Interviewer: The target is thiamine biosynthesis protein ThiS from Pseudomonadota: MPRIAFTTHLEALGPVDPTPYAARTVDELLKAVAADYPRITAYVLDDQRRVRKHIAIFVDDVMQPRETALATLLDDDSEVYVMQALSGG

The starting antibody Fv, numbered sequentially along each chain, is: VH: QVQLVQSGAEVKKPGASVKVSCKGSGYTFSLFFMHWVRQAPGQRLEWIGEILPAFGAPYYNQKFKGRVTLTVDISASTAYMELSSLRSEDTAVYYCARGGPNEDNKFTPAVWGQGTLVTVSS VL: DVVMTQSPLSLPVTPGEPASISCRSSQSLQTRNGRNFLNWYLQKPGQSPQLLIYGASNRASGVPDRFSGSGSGTDFTLKISRVEAEDVGVYYCMQTFDYPDTFGQGTKVEIK

In silico complex, binder last:
């Protein structure tokens, strides 16, 4: 199963430790996480279900474009990381 | 010891704006949800919105769409709620409340400020 | 919006006797892994709300064990096993499952 972790700055939203969920896309992964963390969708996605511009999603250390991130395919070894996209320095 | 201390009571005219502050102490300010809730006289509690300071982007109750702004100043450990275009029905006590520290109460308003009375009178 | 409905709205009590407050939600507040996003608060006269119960059944720190919560899905209950004079005030249930967060109407508990 792919694993997802949130940066420690976002620990109120989702798991900080890499946590496995059954999913084949980033979209399915976020839906599975939302079963445990019901606020996550509102903070990661806008009302049109696009990744919000202040969020960065990485799959295996590769940042996903916000418009296509949800469709990104995952395998059993995928490591997904969610952080705030704004570089404060 | 976790504390939330709010700014003092305000009297405003219809059409004005109000900005209420909420200073947190005794915890890492940036890592906890801050909720805003109001209570009009004799009415139930009403959730206004929330902000996670580390995230910086708030989520609003759509009832207040376009009139409410939630912000934070992490260096001052202070959250702000600004409500614009005030009406008489906005007369209420306004509360800030911090989310819990644990996995099972992160989203729960757990520690509450003392409240700020905002009176809107014509 | 999730509608939270409390019953009764007014609850006169005698100290030493049990009390029970019901809260019903217009949709399930239960996640797939069995967690219920339902809180109970007490607002004593002239005070801020204080958290009593989170997750339907977990007592908040410092809350006496005479307070207990139960229920799941759409039906929840707060019980006070032996009411004390300091327990007077308005009790609210609150859901944090779906935006916007919403509260019940309140149940005013008072000594008769």
């Amino acid at each position: 199963m792919p694993r997802i972790a949130f940066t420690t700055h976002l620990e109120a939203l989702g798991p900080v430790d890499p946590t496995p969920y059954a999913a084949r896309t980033v979209d399915e992964l976020l839906k599975a996480v939302a079963a445990d963390y019901p606020r996550i969708t509102a903070y990661v996605l806008d009302d049109q279900r696009r990744v919000r511009k202040h969020i960065a999603i990485f799959v295996d250390d590769v940042m996903q474009p916000r418009e296509t991130a949800l469709a990104t395919l995952l395998d059993d070894d995928s490591e997904v990381y969610v952080m705030q996209a704004l570089s404060g320095g | 010891q976790v504390q939330l201390v709010q700014s003092g009571a305000e009297v405003k005219k219809p059409g004005a704006s109000v900005k209420v502050s909420c200073k947190g102490s005794g915890y890492t300010f940036s890592l906890f949800f801050m909720h805003w809730v109001r209570q009009a006289p004799g009415q139930r509690l009403e959730w206004i919105g929330e902000i996670l300071p580390a995230f910086g982007a708030p989520y609003y109750n759509q009832k207040f769409k376009g009139r409410v702004t939630l912000t934070v100043d992490i260096s001052a450990s202070t959250a702000y709620m600004e409500l614009s275009s005030l009406r008489s029905e906005d007369t209420a006590v306004y509360y800030c409340a911090r989310g819990g520290p644990n996995e099972d109460n992160k989203f729960t308003p757990a520690v509450w400020g003392q409240g700020t009375l905002v009176t809107v009178s014509s | 919006d999730v509608v939270m409905t409390q019953s009764p709205l007014s609850l006169p009590v005698t100290p030493g006797e049990p009390a029970s407050i019901s809260c019903r939600s217009s949709q399930s507040l239960q996640t797939r892994n069995g967690r219920n996003f339902l809180n109970w608060y007490l607002q004593k006269p002239g005070q801020s709300p204080q958290l009593l119960i989170y997750g339907a059944s977990n007592r908040a720190s410092g809350v006496p064990d005479r307070f207990s919560g139960s229920g799941s899905g759409t039906d929840f209950t707060l019980k006070i096993s032996r009411v004390e004079a300091e327990d007077v005030g308005v009790y609210y249930c609150m859901q944090t499952f779906d935006y916007p967060d919403t509260f019940g109407q309140g149940t005013k508990v008072e000594i008769k």

Designer: Every structure and outcome here comes from computation, with nothing measured in an assay.

Interviewer: Explain what swapping heavy-chain lysine 106 to glycine and light-chain threonine 96 to glutamate does to binding.

Designer: The pair is predicted to impair it. Heavy-chain Lys106 touches target Glu11 and Ala12 and hydrogen-bonds to the Glu11 backbone, while light-chain Thr96 grazes target Pro38 and Arg39. The variant cannot be placed reliably, so neither swap can be singled out. The starting design remains the parent, the one we build on.

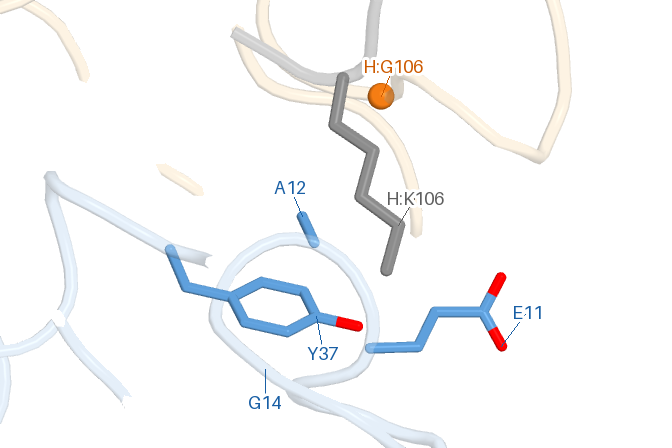
Heavy-chain lysine 106 (gray) to glycine (orange), laid onto the parent's pose, with target Glu11, Ala12 and Tyr37 in blue. Each close-up shows one of several predicted models, with close polar atoms joined by dashes; the description keeps to bonds found in a majority of the models.

Interviewer: How would you classify binding after heavy-chain phenylalanine 107 to threonine: increased, decreased or unchanged?

Designer: Greatly increased, in the prediction. This CDR-H3 position keeps target Pro38 and Arg39, giving up Tyr37 and a backbone hydrogen bond to Arg39. Meanwhile, CDR-L1 gains contacts with target Ala32, Ala35 and Asp36, so a smaller residue may let the light chain settle closer. This becomes the parent.

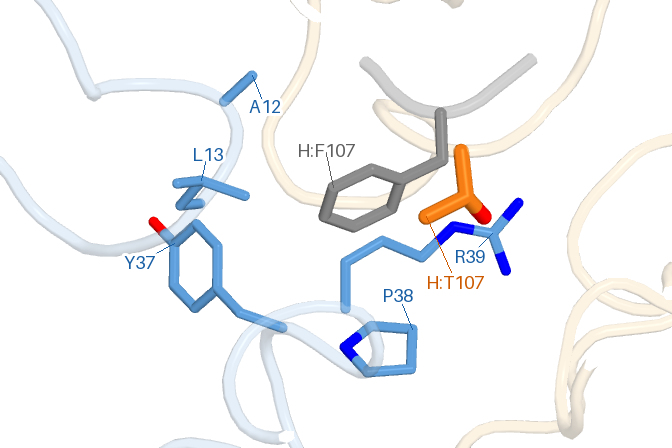
Heavy-chain phenylalanine 107 to threonine, with target Tyr37, Pro38 and Arg39.

Interviewer: Suppose I change heavy-chain leucine 52 to phenylalanine. What happens?

Designer: Predicted binding decreases sharply. The CDR-H2 leucine rests against target Ala12 and Leu13, whereas the ring only brushes His9 and Tyr43. It probably fits this helical patch poorly, and leucine stays.

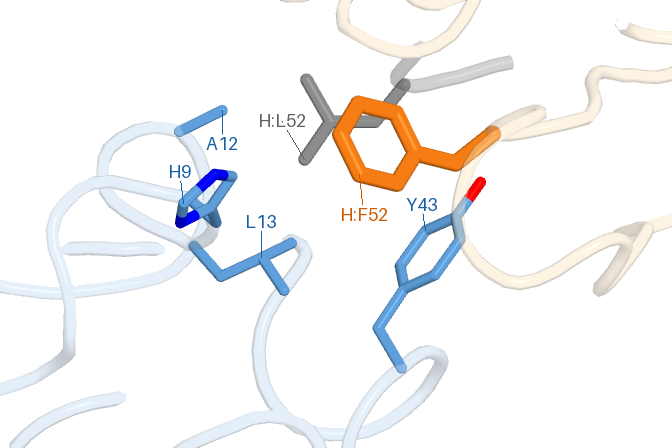
Heavy-chain leucine 52 to phenylalanine, with target His9, Ala12, Leu13 and Tyr43.

Interviewer: Does heavy-chain phenylalanine 55 to leucine leave less affinity than the parent has?

Designer: No, it is predicted to hold more. Phenylalanine contacts target Tyr43 and Ile55; leucine keeps both and adds Leu10, His54 and Gln84. A branched side chain seems to suit this partly hydrophobic site better than a flat ring. The swap carries forward.

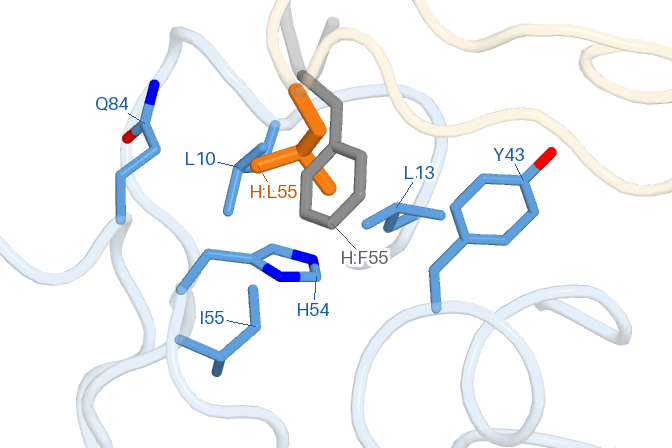
Heavy-chain phenylalanine 55 to leucine, with target Leu10, Tyr43, His54, Ile55 and Gln84.

Interviewer: In your opinion, does heavy-chain phenylalanine 33 to tryptophan push affinity up or down?

Designer: Far down, as modelled. This CDR-H1 residue still meets target Ala12, Leu13 and Tyr43 but loses Arg39. Heavy-chain Leu52 and Ala57 also come away from target Tyr43, suggesting that the larger ring displaces its neighbours. We keep phenylalanine.

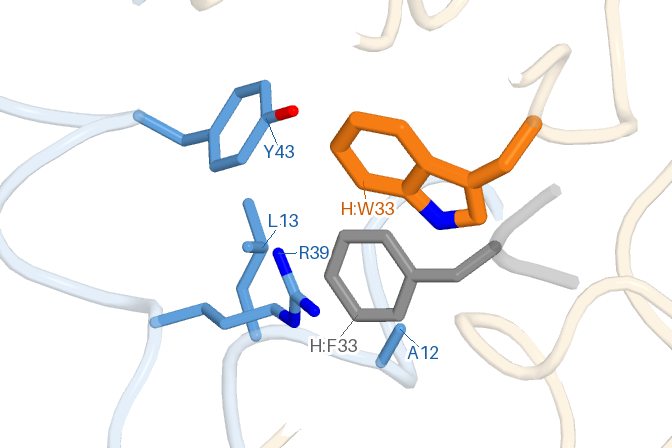
Heavy-chain phenylalanine 33 to tryptophan, with target Ala12, Leu13, Arg39 and Tyr43.

Interviewer: If built, would light-chain threonine 31 to serine beat the parent at binding?

Designer: Most likely yes, by the prediction. Both residues sit against target Ala35 and hydrogen-bond to its backbone, so the contacts don't explain why dropping a methyl group helps. Serine joins the parent.

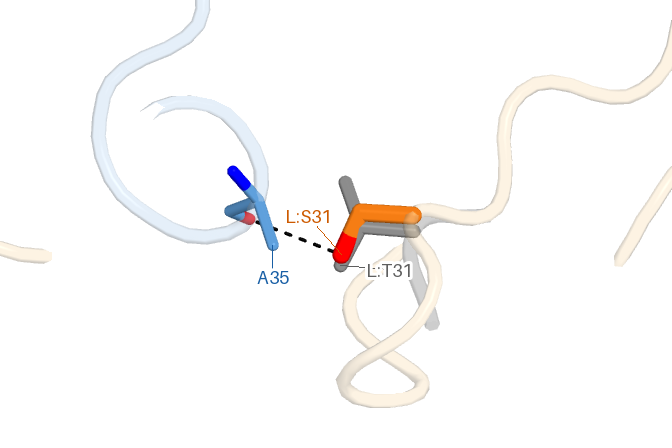
Light-chain threonine 31 to serine, with target Ala35.

Interviewer: Explain the effect of heavy-chain alanine 57 to glutamine with light-chain phenylalanine 97 to leucine.

Designer: Together they enhance predicted binding. Alanine touches only target Tyr43, while the longer, polar glutamine also reaches Arg52 and hydrogen-bonds to His54 and the Ala42 backbone. Light-chain position 97 skims target Pro38 either way. Both swaps carry forward, though this step cannot divide the credit.

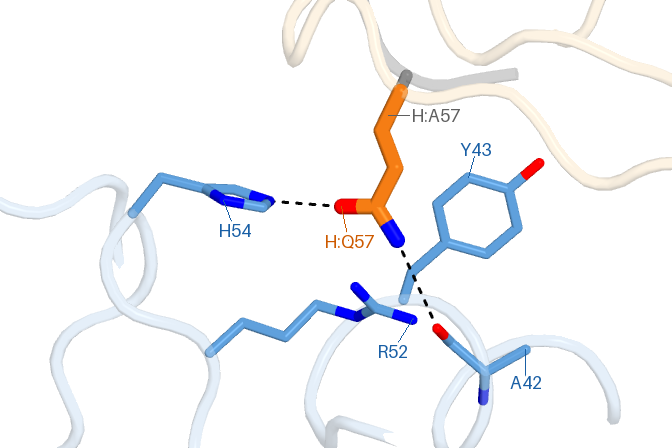
Heavy-chain alanine 57 to glutamine, with target Ala42, Tyr43, Arg52 and His54.

Interviewer: Classify binding after heavy-chain leucine 55 to valine plus light-chain serine 31 to asparagine.

Designer: Strongly decreased, as computed. Valine keeps target His54 and Gln84 but loses Leu10, Tyr43 and Ile55, while asparagine preserves serine's contacts with target Ala35. Valine may be too short, although its effect isn't isolated. Neither swap is kept.

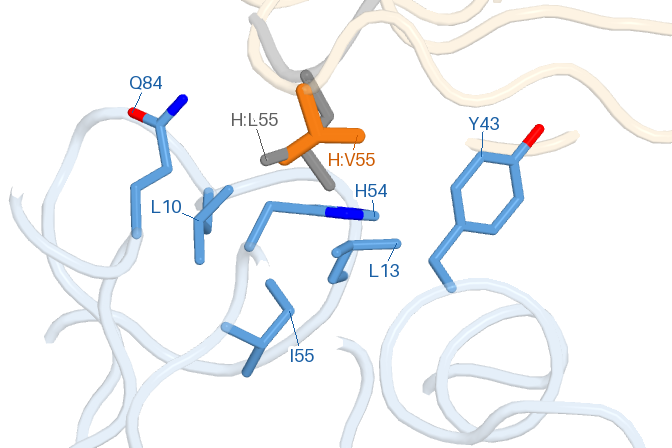
Heavy-chain leucine 55 to valine, with target Leu10, Tyr43, His54, Ile55 and Gln84.

Interviewer: What happens if I change heavy-chain glutamine 57 to leucine?

Designer: Predicted binding stays about level. Leucine still lies against target Tyr43 and Arg52 but cannot make glutamine's hydrogen bonds, which suggests those bonds are dispensable. The parent keeps glutamine.

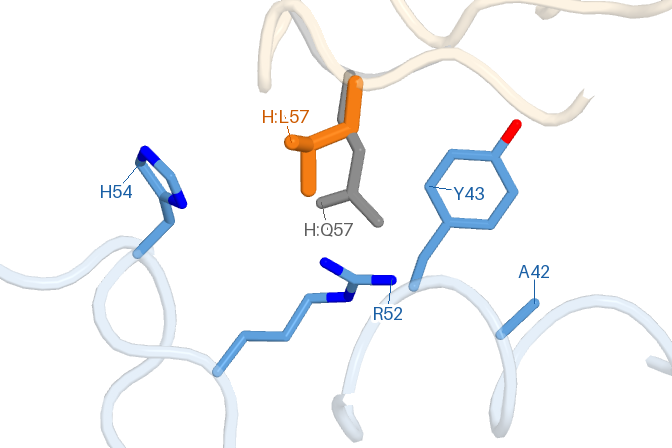
Heavy-chain glutamine 57 to leucine, with target Ala42, Tyr43, Arg52 and His54.

Interviewer: Does the variant with heavy-chain isoleucine 51 to arginine retain less affinity?

Designer: Yes, it is expected to retain less. Either residue hardly reaches target Tyr43, but heavy-chain Gln57 loses its hydrogen bonds and its own contact with that tyrosine. The long, charged arginine may unsettle CDR-H2, acting indirectly. Isoleucine stays.

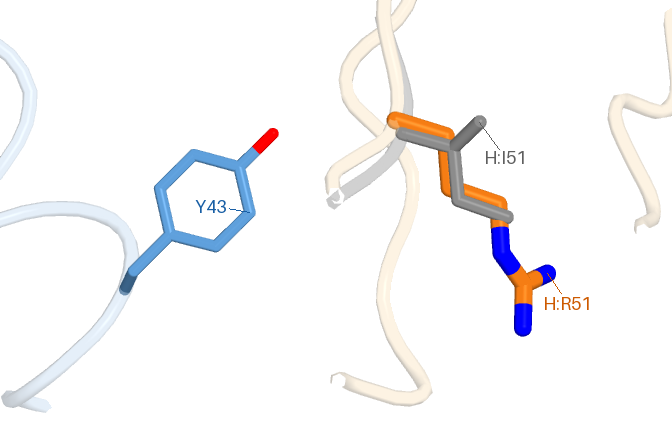
Heavy-chain isoleucine 51 to arginine, with target Tyr43.

Interviewer: Which way does affinity move with heavy-chain glutamine 57 to valine and heavy-chain threonine 107 to tyrosine?

Designer: Down, in the prediction. Valine touches target Tyr43 and His54 without hydrogen bonding. Tyrosine adds packing and hydrogen bonds at target Leu13 and Tyr37, yet target Arg39 loses contacts with heavy-chain Phe33 and light-chain Thr96. Bulk here may cost more than it adds, though either swap could be responsible. Both are dropped.

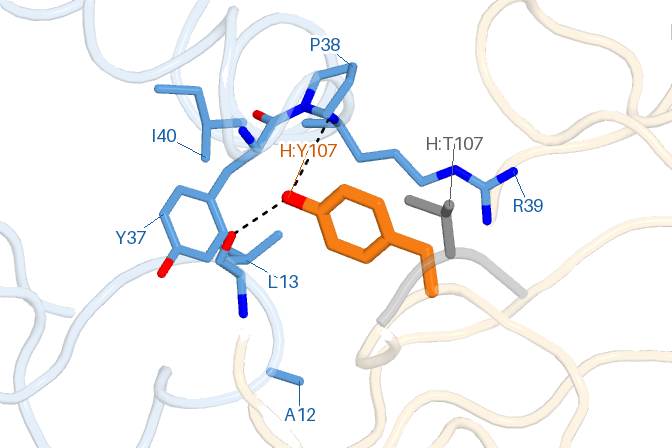
Heavy-chain threonine 107 to tyrosine, with target Leu13, Tyr37, Pro38 and Arg39.

Interviewer: Would light-chain arginine 32 to tyrosine with light-chain phenylalanine 37 to histidine beat the parent?

Designer: Probably not; it is predicted to fall short. Tyrosine contacts target Ala35 where arginine meets Ala32, and histidine keeps phenylalanine's contact with target Pro38. Losing positive charge near target Asp36 could matter, as could a more polar ring against the proline. The parent stands.

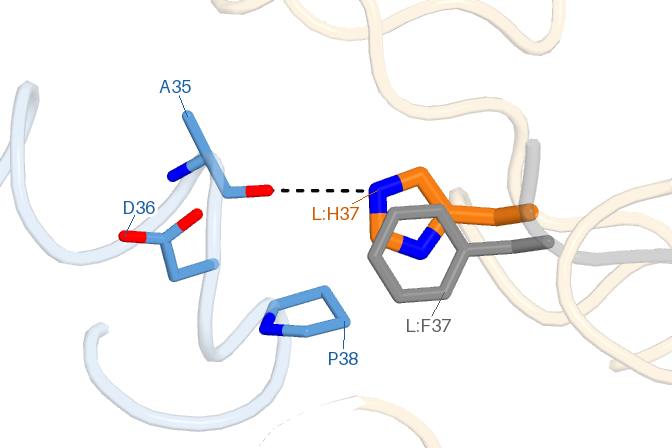
Light-chain phenylalanine 37 to histidine, with target Ala35, Asp36 and Pro38.

Interviewer: Explain what heavy-chain lysine 106 to aspartate and light-chain aspartate 101 to arginine do together.

Designer: They severely impair predicted binding. In the parent, the lysine forms a salt bridge with target Glu11, and the aspartate forms one with target Arg39. Reversing both would plausibly set like charges together, but there is no dependable structure of the variant to confirm that. Neither is adopted.

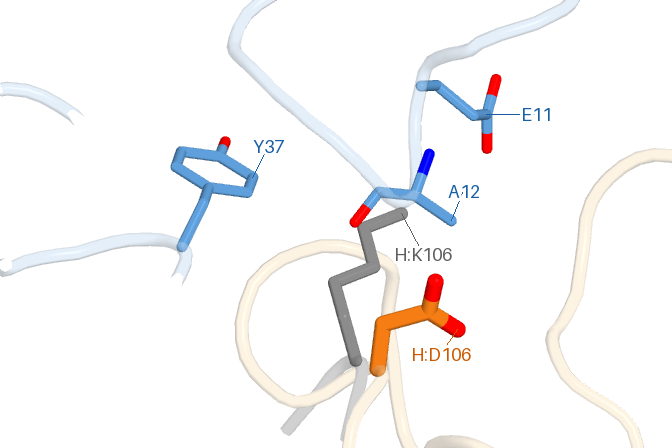
Heavy-chain lysine 106 to aspartate, laid onto the parent's pose, with target Glu11, Ala12 and Tyr37.

Interviewer: With heavy-chain leucine 31 to glutamine, is binding increased, decreased or unchanged?

Designer: Essentially unchanged, as modelled. This CDR-H1 position keeps target Glu11 and exchanges His9 for Thr8, apparently an even trade. Leucine remains.

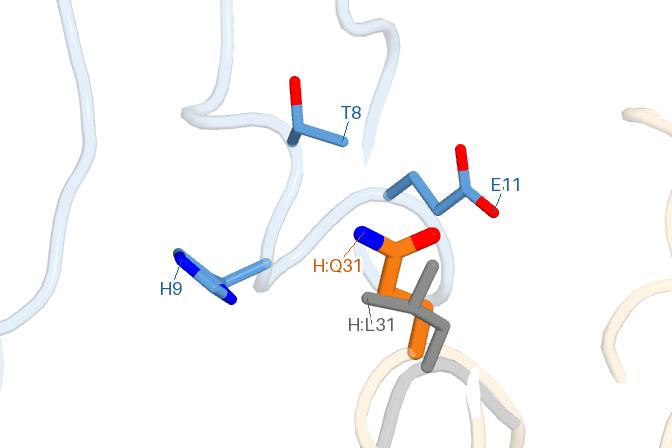
Heavy-chain leucine 31 to glutamine, with target Thr8, His9 and Glu11.

Interviewer: And if I change heavy-chain leucine 31 to lysine?

Designer: Predicted binding roughly stays put. A salt bridge with target Glu11 replaces the packing against His9 and Glu11. Exposed charge pairs often gain little because water competes for them, which may apply here. The parent is unchanged.

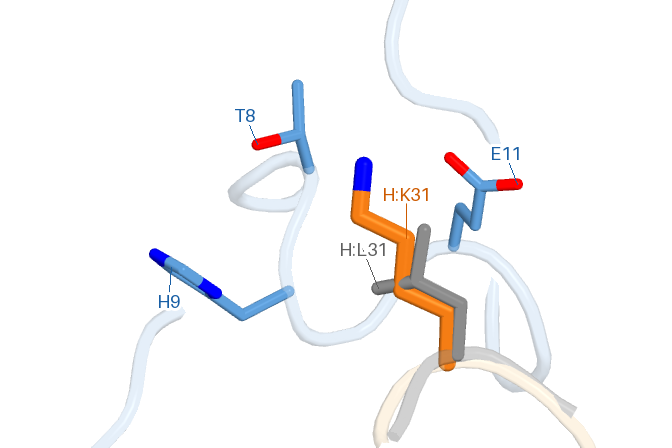
Heavy-chain leucine 31 to lysine, with target Thr8, His9 and Glu11.

Interviewer: Does light-chain tyrosine 99 to leucine leave less affinity?

Designer: No, it is predicted to retain about the same. In CDR-L3, leucine still leans on target Arg39 but loses the hydrogen bond to it and the contact with Ala42. Neither seems essential, though tyrosine stays.

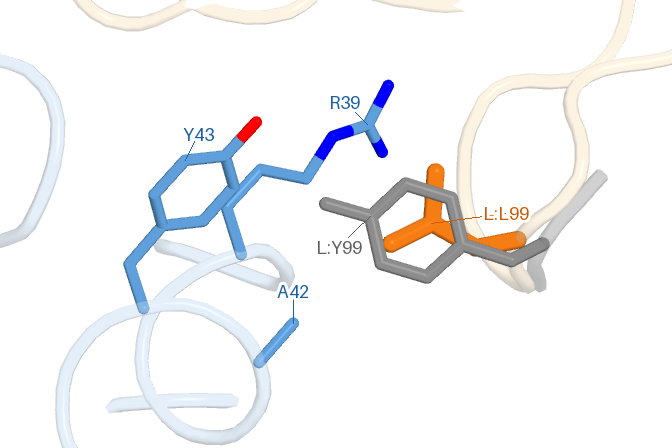
Light-chain tyrosine 99 to leucine, with target Arg39, Ala42 and Tyr43.

Interviewer: What's your view of light-chain tyrosine 99 to tryptophan: affinity up or down?

Designer: Down, as computed. Tryptophan touches target Arg39 and Ala42 and adds Tyr43, but lacks the hydrogen bond. Since leucine manages without that bond, bulk is the likelier cause, and heavy-chain Gln57 loses contacts too, including target Arg52. The swap is dropped.

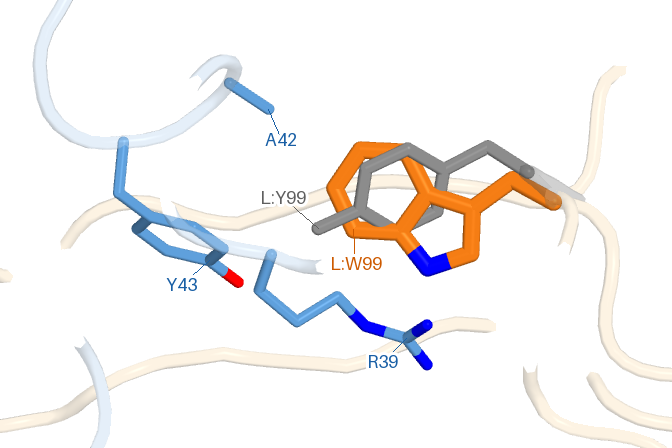
Light-chain tyrosine 99 to tryptophan, with target Arg39, Ala42 and Tyr43.

Interviewer: Assuming heavy-chain threonine 107 to serine were built, would it beat the parent?

Designer: Probably not; they are predicted to be about even. Serine keeps target Arg39 and lets go of Pro38, consistent with small size mattering more than that contact. Threonine stays.

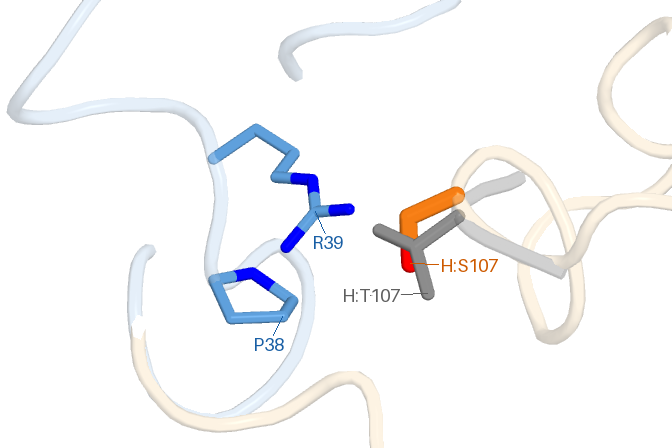
Heavy-chain threonine 107 to serine, with target Pro38 and Arg39.

Interviewer: Which design ranks highest overall?

Designer: The current parent, predicted to bind far better than the start. It carries heavy-chain Leu55, Gln57 and Thr107 with light-chain Ser31 and Leu97: VH: QVQLVQSGAEVKKPGASVKVSCKGSGYTFSLFFMHWVRQAPGQRLEWIGEILPALGQPYYNQKFKGRVTLTVDISASTAYMELSSLRSEDTAVYYCARGGPNEDNKTTPAVWGQGTLVTVSS VL: DVVMTQSPLSLPVTPGEPASISCRSSQSLQSRNGRNFLNWYLQKPGQSPQLLIYGASNRASGVPDRFSGSGSGTDFTLKISRVEAEDVGVYYCMQTLDYPDTFGQGTKVEIK

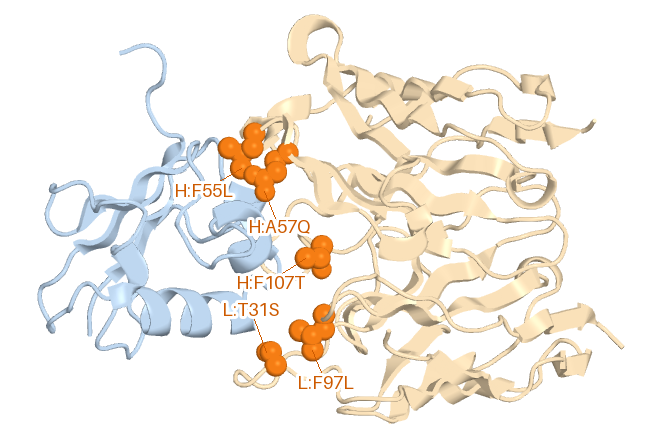
The whole final complex, with the target pale blue, the binder pale orange and side chains that differ from the start as orange spheres.

Interviewer: What does this target want from a binder?

Designer: The predictions favor complementary charges around closely fitted packing. Heavy-chain Glu50 and light-chain Asp101 pair with target Arg39, heavy-chain Lys106 with target Glu11, and light-chain Arg35 with target Asp36. Heavy-chain Phe33, Leu52 and Leu55 cover the hydrophobic surface around target Leu10, Leu13 and Tyr43.

They also favor a small residue at heavy-chain 107 beside target Arg39, and serine at light-chain 31 beside target Ala35. Heavy-chain 57 accepts glutamine or leucine, light-chain 99 accepts tyrosine or leucine, and heavy-chain 31 is tolerant.

They disfavor larger rings at heavy-chain 33 and light-chain 99, phenylalanine at heavy-chain 52, 55 or 107, and arginine at heavy-chain 51. From paired swaps only, they also argue against shortening heavy-chain Leu55, replacing light-chain Arg32 and Phe37 together, and removing or reversing the charges that face target Glu11 and Arg39.